# Fitting a helical minibinder to a mixed surface

How does a helix grip a surface where aromatic rings and prolines lie among charged side chains? It must cover the nonpolar patches while leaving polar groups with partners. Our target is a transcriptional coactivator-like protein from Spirochaetia, possibly a single domain of it, and our binder has 94 residues. All structures and binding effects here are predictions; none are measured.

Target: MGVIRDVDKGRGEVIRVEVSEYKGTKYLNLRVWYTDKDGEKKPTQKGIAIPPELYDEIKEAVIEAENEVKS

Starting binder: DELELDAAAANLHQWFQGLRDANISSLSDKELIDALEAFRDSADELASKYDRAVAASPGNKSLRKKRKSFLAEYPEQYKELSRKIGAERRKKAQ

Structure prediction before any mutation:
């Protein structure tokens, strides 16, 4: 389990897509991480954990949002 | 509902792991204290949500067990972060 992708947000920040386990369940995590003055990435409190039960619905919603987001 | 509380707890835990594992030597005293307070405040908020959920559904044994587990967990996580931050602050004071 680990980092799937860091999506560059600019200004030293990324949105980290990560799979982590909590109490036997694997969650899809989306979290903002920033790069400090020494080049080290640190987590922010801006994050969400998506349970596996909701994964397909979230995935479909993101796909459906494409035309609105990219207009 | 119970799925949303589980996800919130997982989110808080993943944030704890990130803070626990981060190199904090570059952070000021203010940044260190702010991080510790933000974690505590987020954990206290989730504890309140568990309290309300259990009160709204007192027969739900699973929910009561999850609340008990969370309340046992987060004080230890807070202590661990507090020790890490305290050690860094003492090192900087030398």
């Amino acid at each position: 389990m680990g980092v799937i992708r860091d999506v560059d947000k600019g200004r030293g920040e990324v949105i980290r897509v990560e799979v982590s386990e909590y109490k036997g369940t694997k969650y899809l995590n989306l979290r903002v991480w920033y790069t400090d003055k020494d080049g080290e990435k640190k987590p922010t409190q801006k994050g969400i954990a998506i349970p596996p039960e909701l994964y397909d619905e979230i995935k479909e919603a993101v796909i459906e949002a494409e035309n609105e987001v990219k207009s | 509902d119970e799925l949303e509380l589980d996800a919130a707890a997982a989110n808080l835990h993943q944030w704890f792991q990130g803070l626990r594992d981060a190199n904090i030597s570059s952070l000021s005293d203010k940044e260190l204290i702010d991080a510790l307070e933000a974690f505590r405040d987020s954990a206290d908020e989730l504890a309140s949500k568990y309290d309300r959920a259990v009160a709204a559904s007192p027969g739900n044994k699973s929910l009561r067990k999850k609340r008990k587990s969370f309340l046992a967990e987060y004080p230890e996580q807070y202590k661990e972060l507090s020790r890490k931050i305290g050690a860094e602050r003492r090192k900087k004071a030398q």

Each design edits the parent, the best binder so far.

## 1. Positions 3 and 23

Problem: Binder L3, in the first helix, rests against target P51, E53 and L54; loop residue N23 makes a backbone hydrogen bond with target K42. Do L to A at position 3 and N to D at position 23 compromise binding?

Solution: Yes, predicted binding falls. D23 keeps its bond, but A3 loses its hold and binder A7 leaves target P51. Lost nonpolar contact is the likelier cause, though neither edit is isolated.

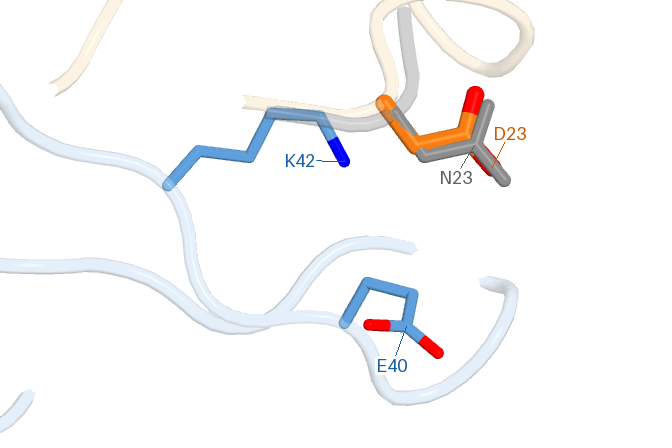
N to D at position 23 near target E40 and K42, with the old side chain gray, the new orange and the target blue. These views use one predicted model apiece and draw its polar contacts as dashes; only those that persist from model to model count as bonds in the text.

## 2. Position 11

Problem: Binder N11, in the first helix, hydrogen-bonds to target R31 and the G47 backbone and touches I48. Does N to K at position 11 weaken or strengthen association?

Solution: It greatly weakens predicted association. No reliable bound arrangement emerges; a long cation probably fits badly beside the target's arginine.

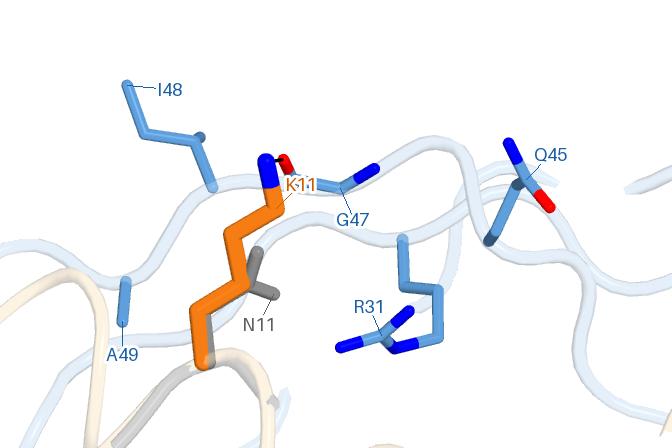
N to K at position 11 near target R31, G47 and I48.

## 3. Position 11

Problem: With the same asparagine bridging target R31 and G47, should N to S at position 11 bind worse than the parent?

Solution: No, it should bind better, and it becomes the parent. S11 gives up target G47 but keeps its bonds to R31 and touches I48 and A49. A smaller polar group may let the helix sit more comfortably.

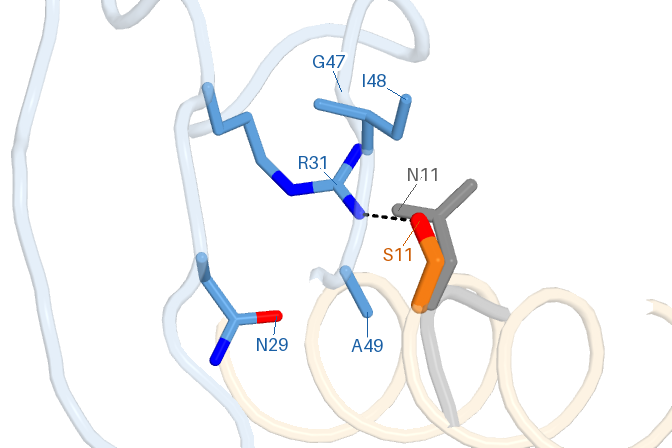
N to S at position 11 near target R31, I48 and A49.

## 4. Positions 7 and 9

Problem: In the first helix, A7 touches target P51 and A9 touches target Y22. Do A to I at position 7 and A to G at position 9 compromise binding?

Solution: Yes, modelled binding drops. I7 still meets P51, but G9 only grazes Y22, which also loses its hydrogen bond to binder E73. Isoleucine's bulk or glycine's poor helix propensity could be responsible.

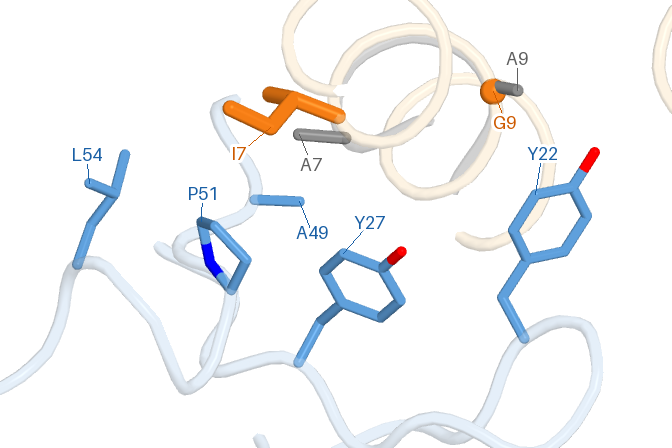
A to I at position 7 and A to G at position 9 near target Y22 and P51.

## 5. Position 18

Problem: Binder G18, in the first helix, just brushes target W33 and P43. Does G to N at position 18 weaken or strengthen association?

Solution: It sharply weakens computed association. N18 contacts both residues and bonds to target R31, while binder Q14 loses its own R31 bond. The added side chain seems to disrupt the existing fit.

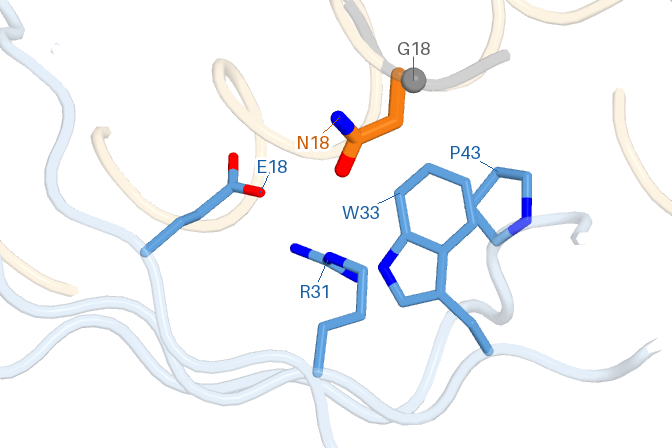
G to N at position 18 near target R31, W33 and P43.

## 6. Position 15

Problem: Binder W15, in the first helix, lies against target R31, P43, T44 and Q45. Should W to D at position 15 bind worse?

Solution: Yes, it is expected to bind far worse. No dependable pose is found, presumably because a small carboxylate cannot replace the broad indole surface.

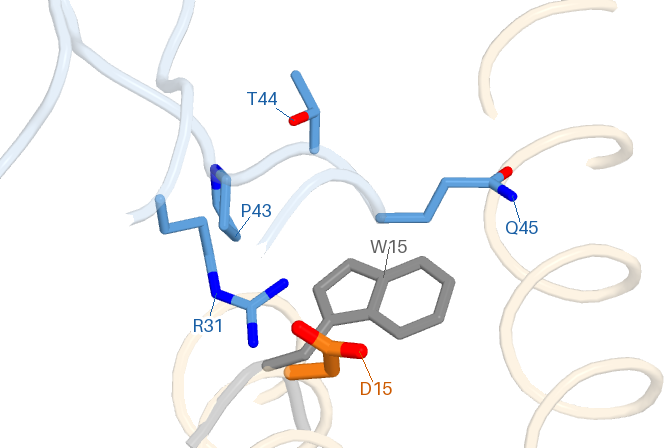
W to D at position 15, overlaid on the parent's pose, near target R31, P43, T44 and Q45.

## 7. Positions 11 and 25

Problem: Binder S11 bonds to target R31 and touches I48 and A49; loop residue S25 grazes target D38. Does S to T at positions 11 and 25 compromise binding?

Solution: Yes, severely in the prediction. T11 keeps only its backbone bond to R31 and gains one to the A49 backbone, while T25 has no lasting contact. The extra methyl may misdirect the hydroxyl at 11, though either edit could contribute.

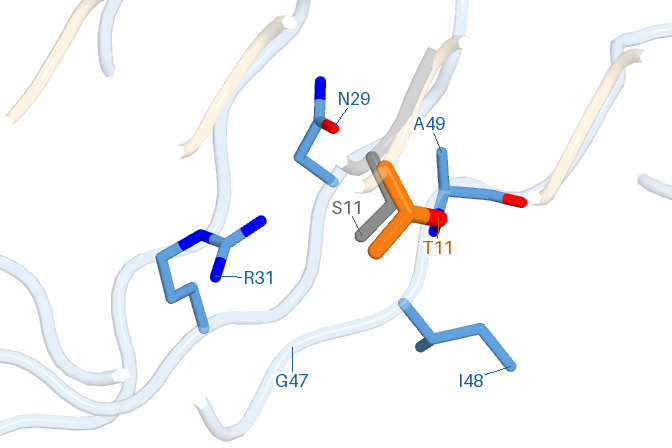
S to T at position 11 near target R31, I48 and A49.

## 8. Position 7

Problem: Binder A7 sets its methyl against target P51. Does A to L at position 7 weaken or strengthen association?

Solution: It weakens modelled association greatly. L7 reaches target Y27 as well as P51, but binder L3 loses P51 and L54. The larger side chain probably props the helix end away.

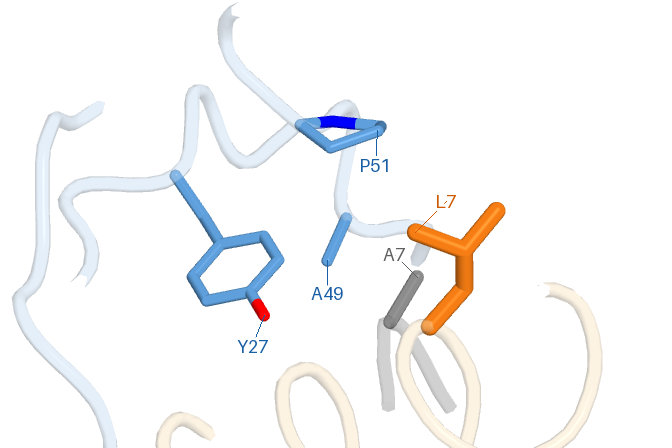
A to L at position 7 near target Y27, A49 and P51.

## 9. Position 9

Problem: Binder A9 rests on target Y22. Should A to V at position 9 bind worse?

Solution: Yes, it is predicted to. V9 touches the same ring, so contacts offer no explanation; valine's branching may suit the helix poorly.

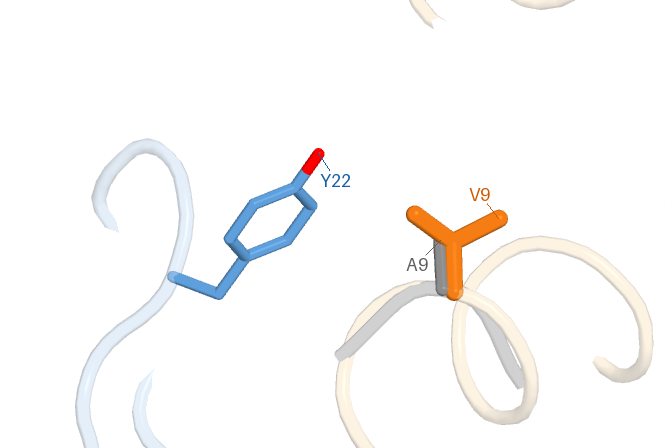
A to V at position 9 beside target Y22.

## 10. Positions 3 and 19

Problem: Binder L3 covers target P51, E53 and L54, and L19, late in the same helix, meets target P43. Do L to K at position 3 and L to T at position 19 compromise binding?

Solution: Yes, computed binding falls steeply. K3 forms a salt bridge with E53 but abandons P51 and L54, T19 scarcely reaches P43, and binder W15 loses target R31. The charge pair apparently cannot repay these combined losses.

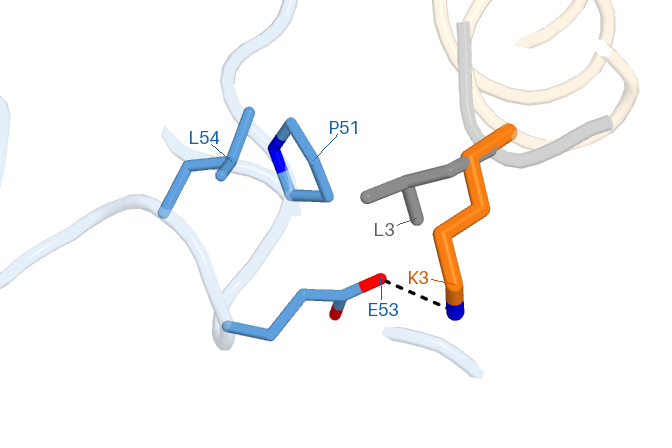
L to K at position 3 near target P51, E53 and L54.

## 11. Positions 14 and 35

Problem: Binder Q14, in the first helix, hydrogen-bonds to target E18 and R31 and touches N29; A35, in the second, has no lasting contact. Do Q to N at position 14 and A to T at position 35 weaken or strengthen association?

Solution: They strengthen predicted association, and both carry forward in the new parent. N14 keeps the same partners, and T35 stays clear of the target. Binder S26 and S42 gain bonds to target K42 and Q45 respectively, while some loop packing is lost. The shorter amide may cost less flexibility on binding, but credit belongs to the pair.

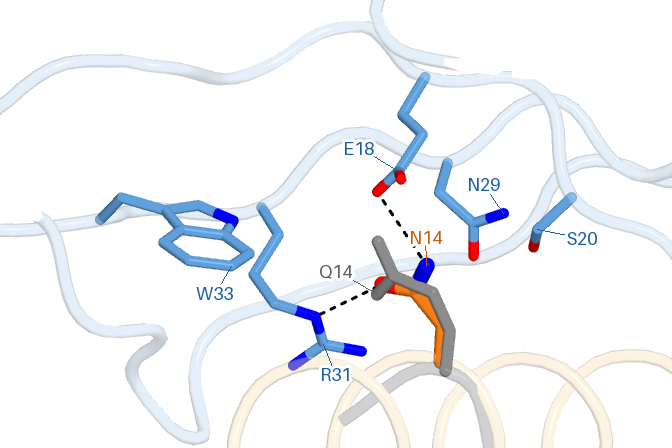
Q to N at position 14 near target E18, N29 and R31.

## 12. Position 19

Problem: Binder L19 leans on target P43. Should L to R at position 19 bind worse?

Solution: Yes, it is expected to. R19 still touches P43 and bonds to its backbone, but binder W15 loses target R31 and binder S26 loses its bond to target K42. Arginine probably unsettles its neighbours.

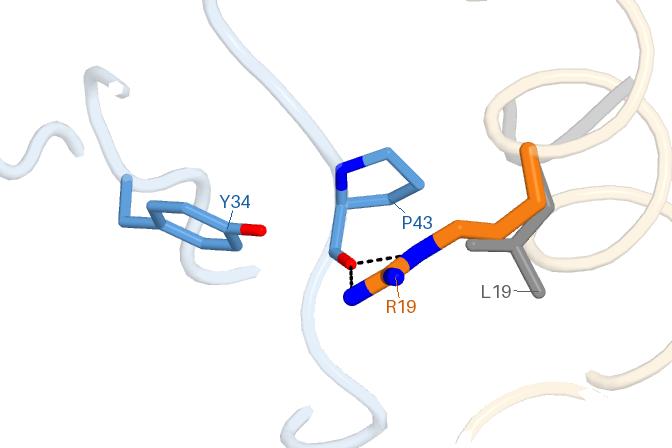
L to R at position 19 near target Y34 and P43.

## 13. Positions 18 and 38

Problem: Binder G18 grazes target W33 and P43; A38, in the second helix, grazes target Q45. Do G to N at position 18 and A to T at position 38 compromise binding?

Solution: Yes, modelled binding declines. Both new side chains make fuller contact, yet binder S42 loses its Q45 bond. Crowding at 18 is plausible, given design 5.

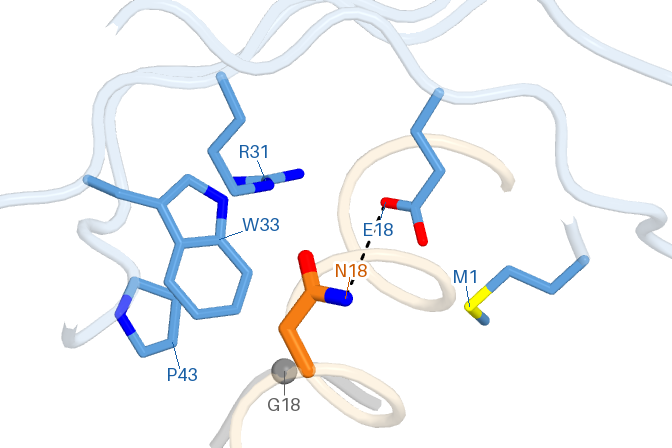
G to N at position 18 near target R31, W33 and P43.

## 14. Position 75

Problem: Binder P75, in the third helix, has no persistent target contact. Does P to A at position 75 weaken or strengthen association?

Solution: Neither, by prediction, and the parent stays. A75 is also away from the interface. Binder S42 loses its bond to target Q45, suggesting that bond matters little.

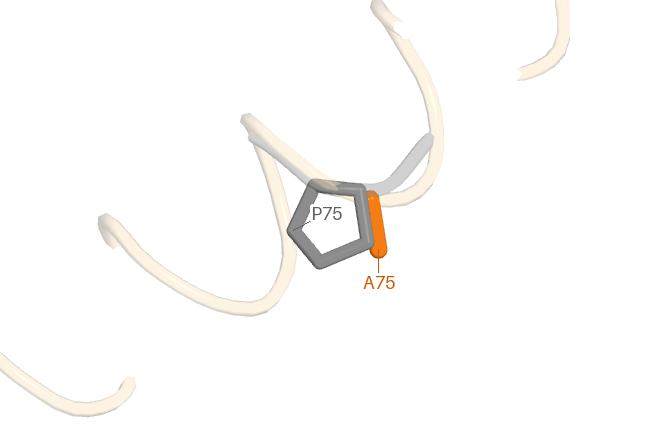
P to A at position 75, with no target residue close enough to draw.

## 15. Positions 18 and 33

Problem: Binder G18 skims target W33 and P43, while I33, in the second helix, stays off the target. Should G to N at position 18 with I to V at position 33 bind worse?

Solution: Yes, the prediction is worse. N18 presses on both target residues, V33 makes no lasting contact, and binder S26 loses packing against target D36. Asparagine is again the suspect.

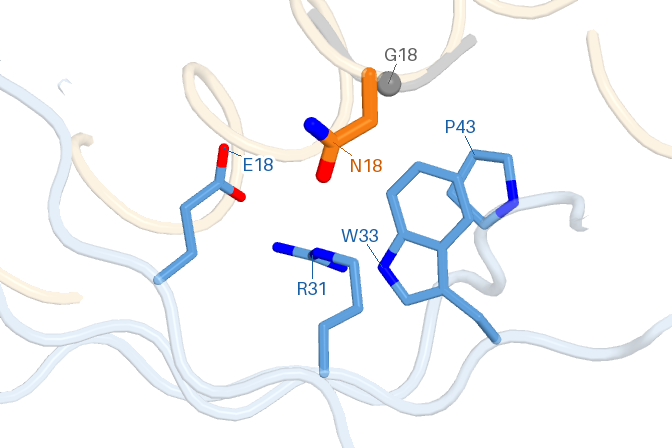
G to N at position 18 near target E18, R31, W33 and P43.

## 16. Positions 18 and 69

Problem: Binder G18 lies by target W33 and P43; S69, in the third helix, hydrogen-bonds to target K23. Do G to N at position 18 and S to D at position 69 compromise binding?

Solution: Yes, computed binding drops. N18 again contacts W33 and P43, and D69 hardly reaches K23. Crowding, the lost bond or both could explain it.

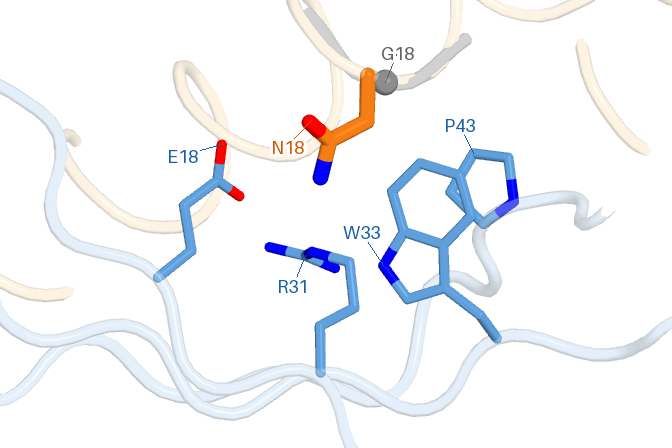
G to N at position 18 beside target W33 and P43.

## 17. Positions 69 and 73

Problem: Binder S69 bonds to target K23; nearby E73 forms a salt bridge with K23 and touches and bonds to target Y22. Do S to D at position 69 and E to D at position 73 weaken or strengthen association?

Solution: Neither; predicted binding is about equal, and the parent stays. D69 only brushes K23, while D73 loses Y22 but keeps the salt bridge, which may be enough here.

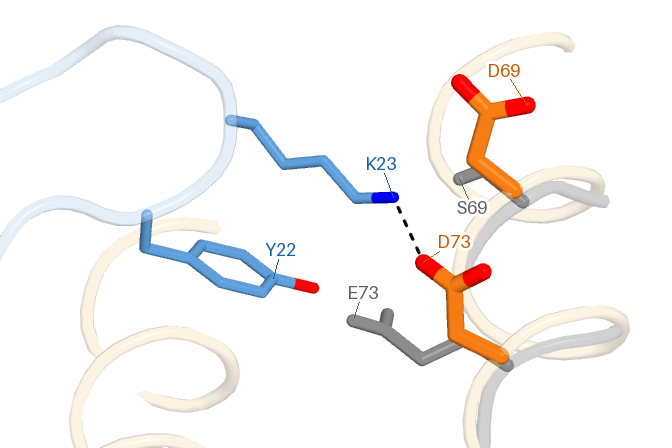
S to D at position 69 and E to D at position 73 near target Y22 and K23.

## What this target wants

The best binder is design 11, carrying N to S at position 11, Q to N at position 14 and A to T at position 35. It is predicted to bind far better than the start, with a confidently modelled interface.

Final binder: DELELDAAAASLHNWFQGLRDANISSLSDKELIDTLEAFRDSADELASKYDRAVAASPGNKSLRKKRKSFLAEYPEQYKELSRKIGAERRKKAQ

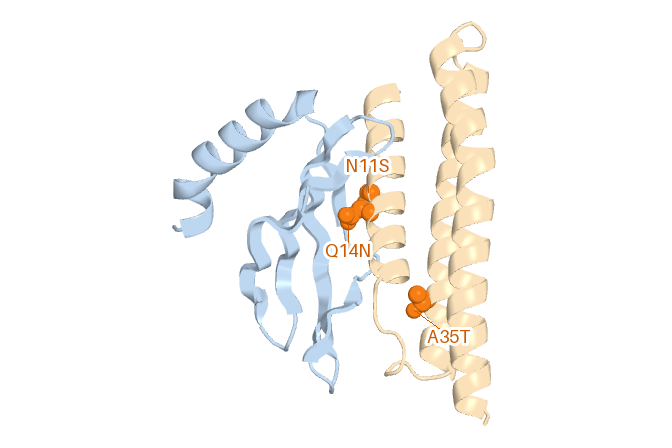
The final complex, target pale blue and binder pale orange, with side chains that differ from the start as orange spheres.

The predictions favor an interface carried by the binder's first helix. Keep tryptophan at 15 against target R31 and P43 to Q45, leucine at 3 over target P51 and L54, and leucine at 19 on target P43. They favor compact polar groups around target R31: serine at 11, and asparagine at 14, though the latter is tested only with T35. Keep alanine at 7 and 9 and glycine at 18. The third helix is more tolerant, with either acid at 73 pairing with target K23.

The predictions argue against added bulk at 7, 9 or 18, lysine and probably threonine at 11, and trading nonpolar anchors for charges. An added contact may not help if it displaces its neighbours.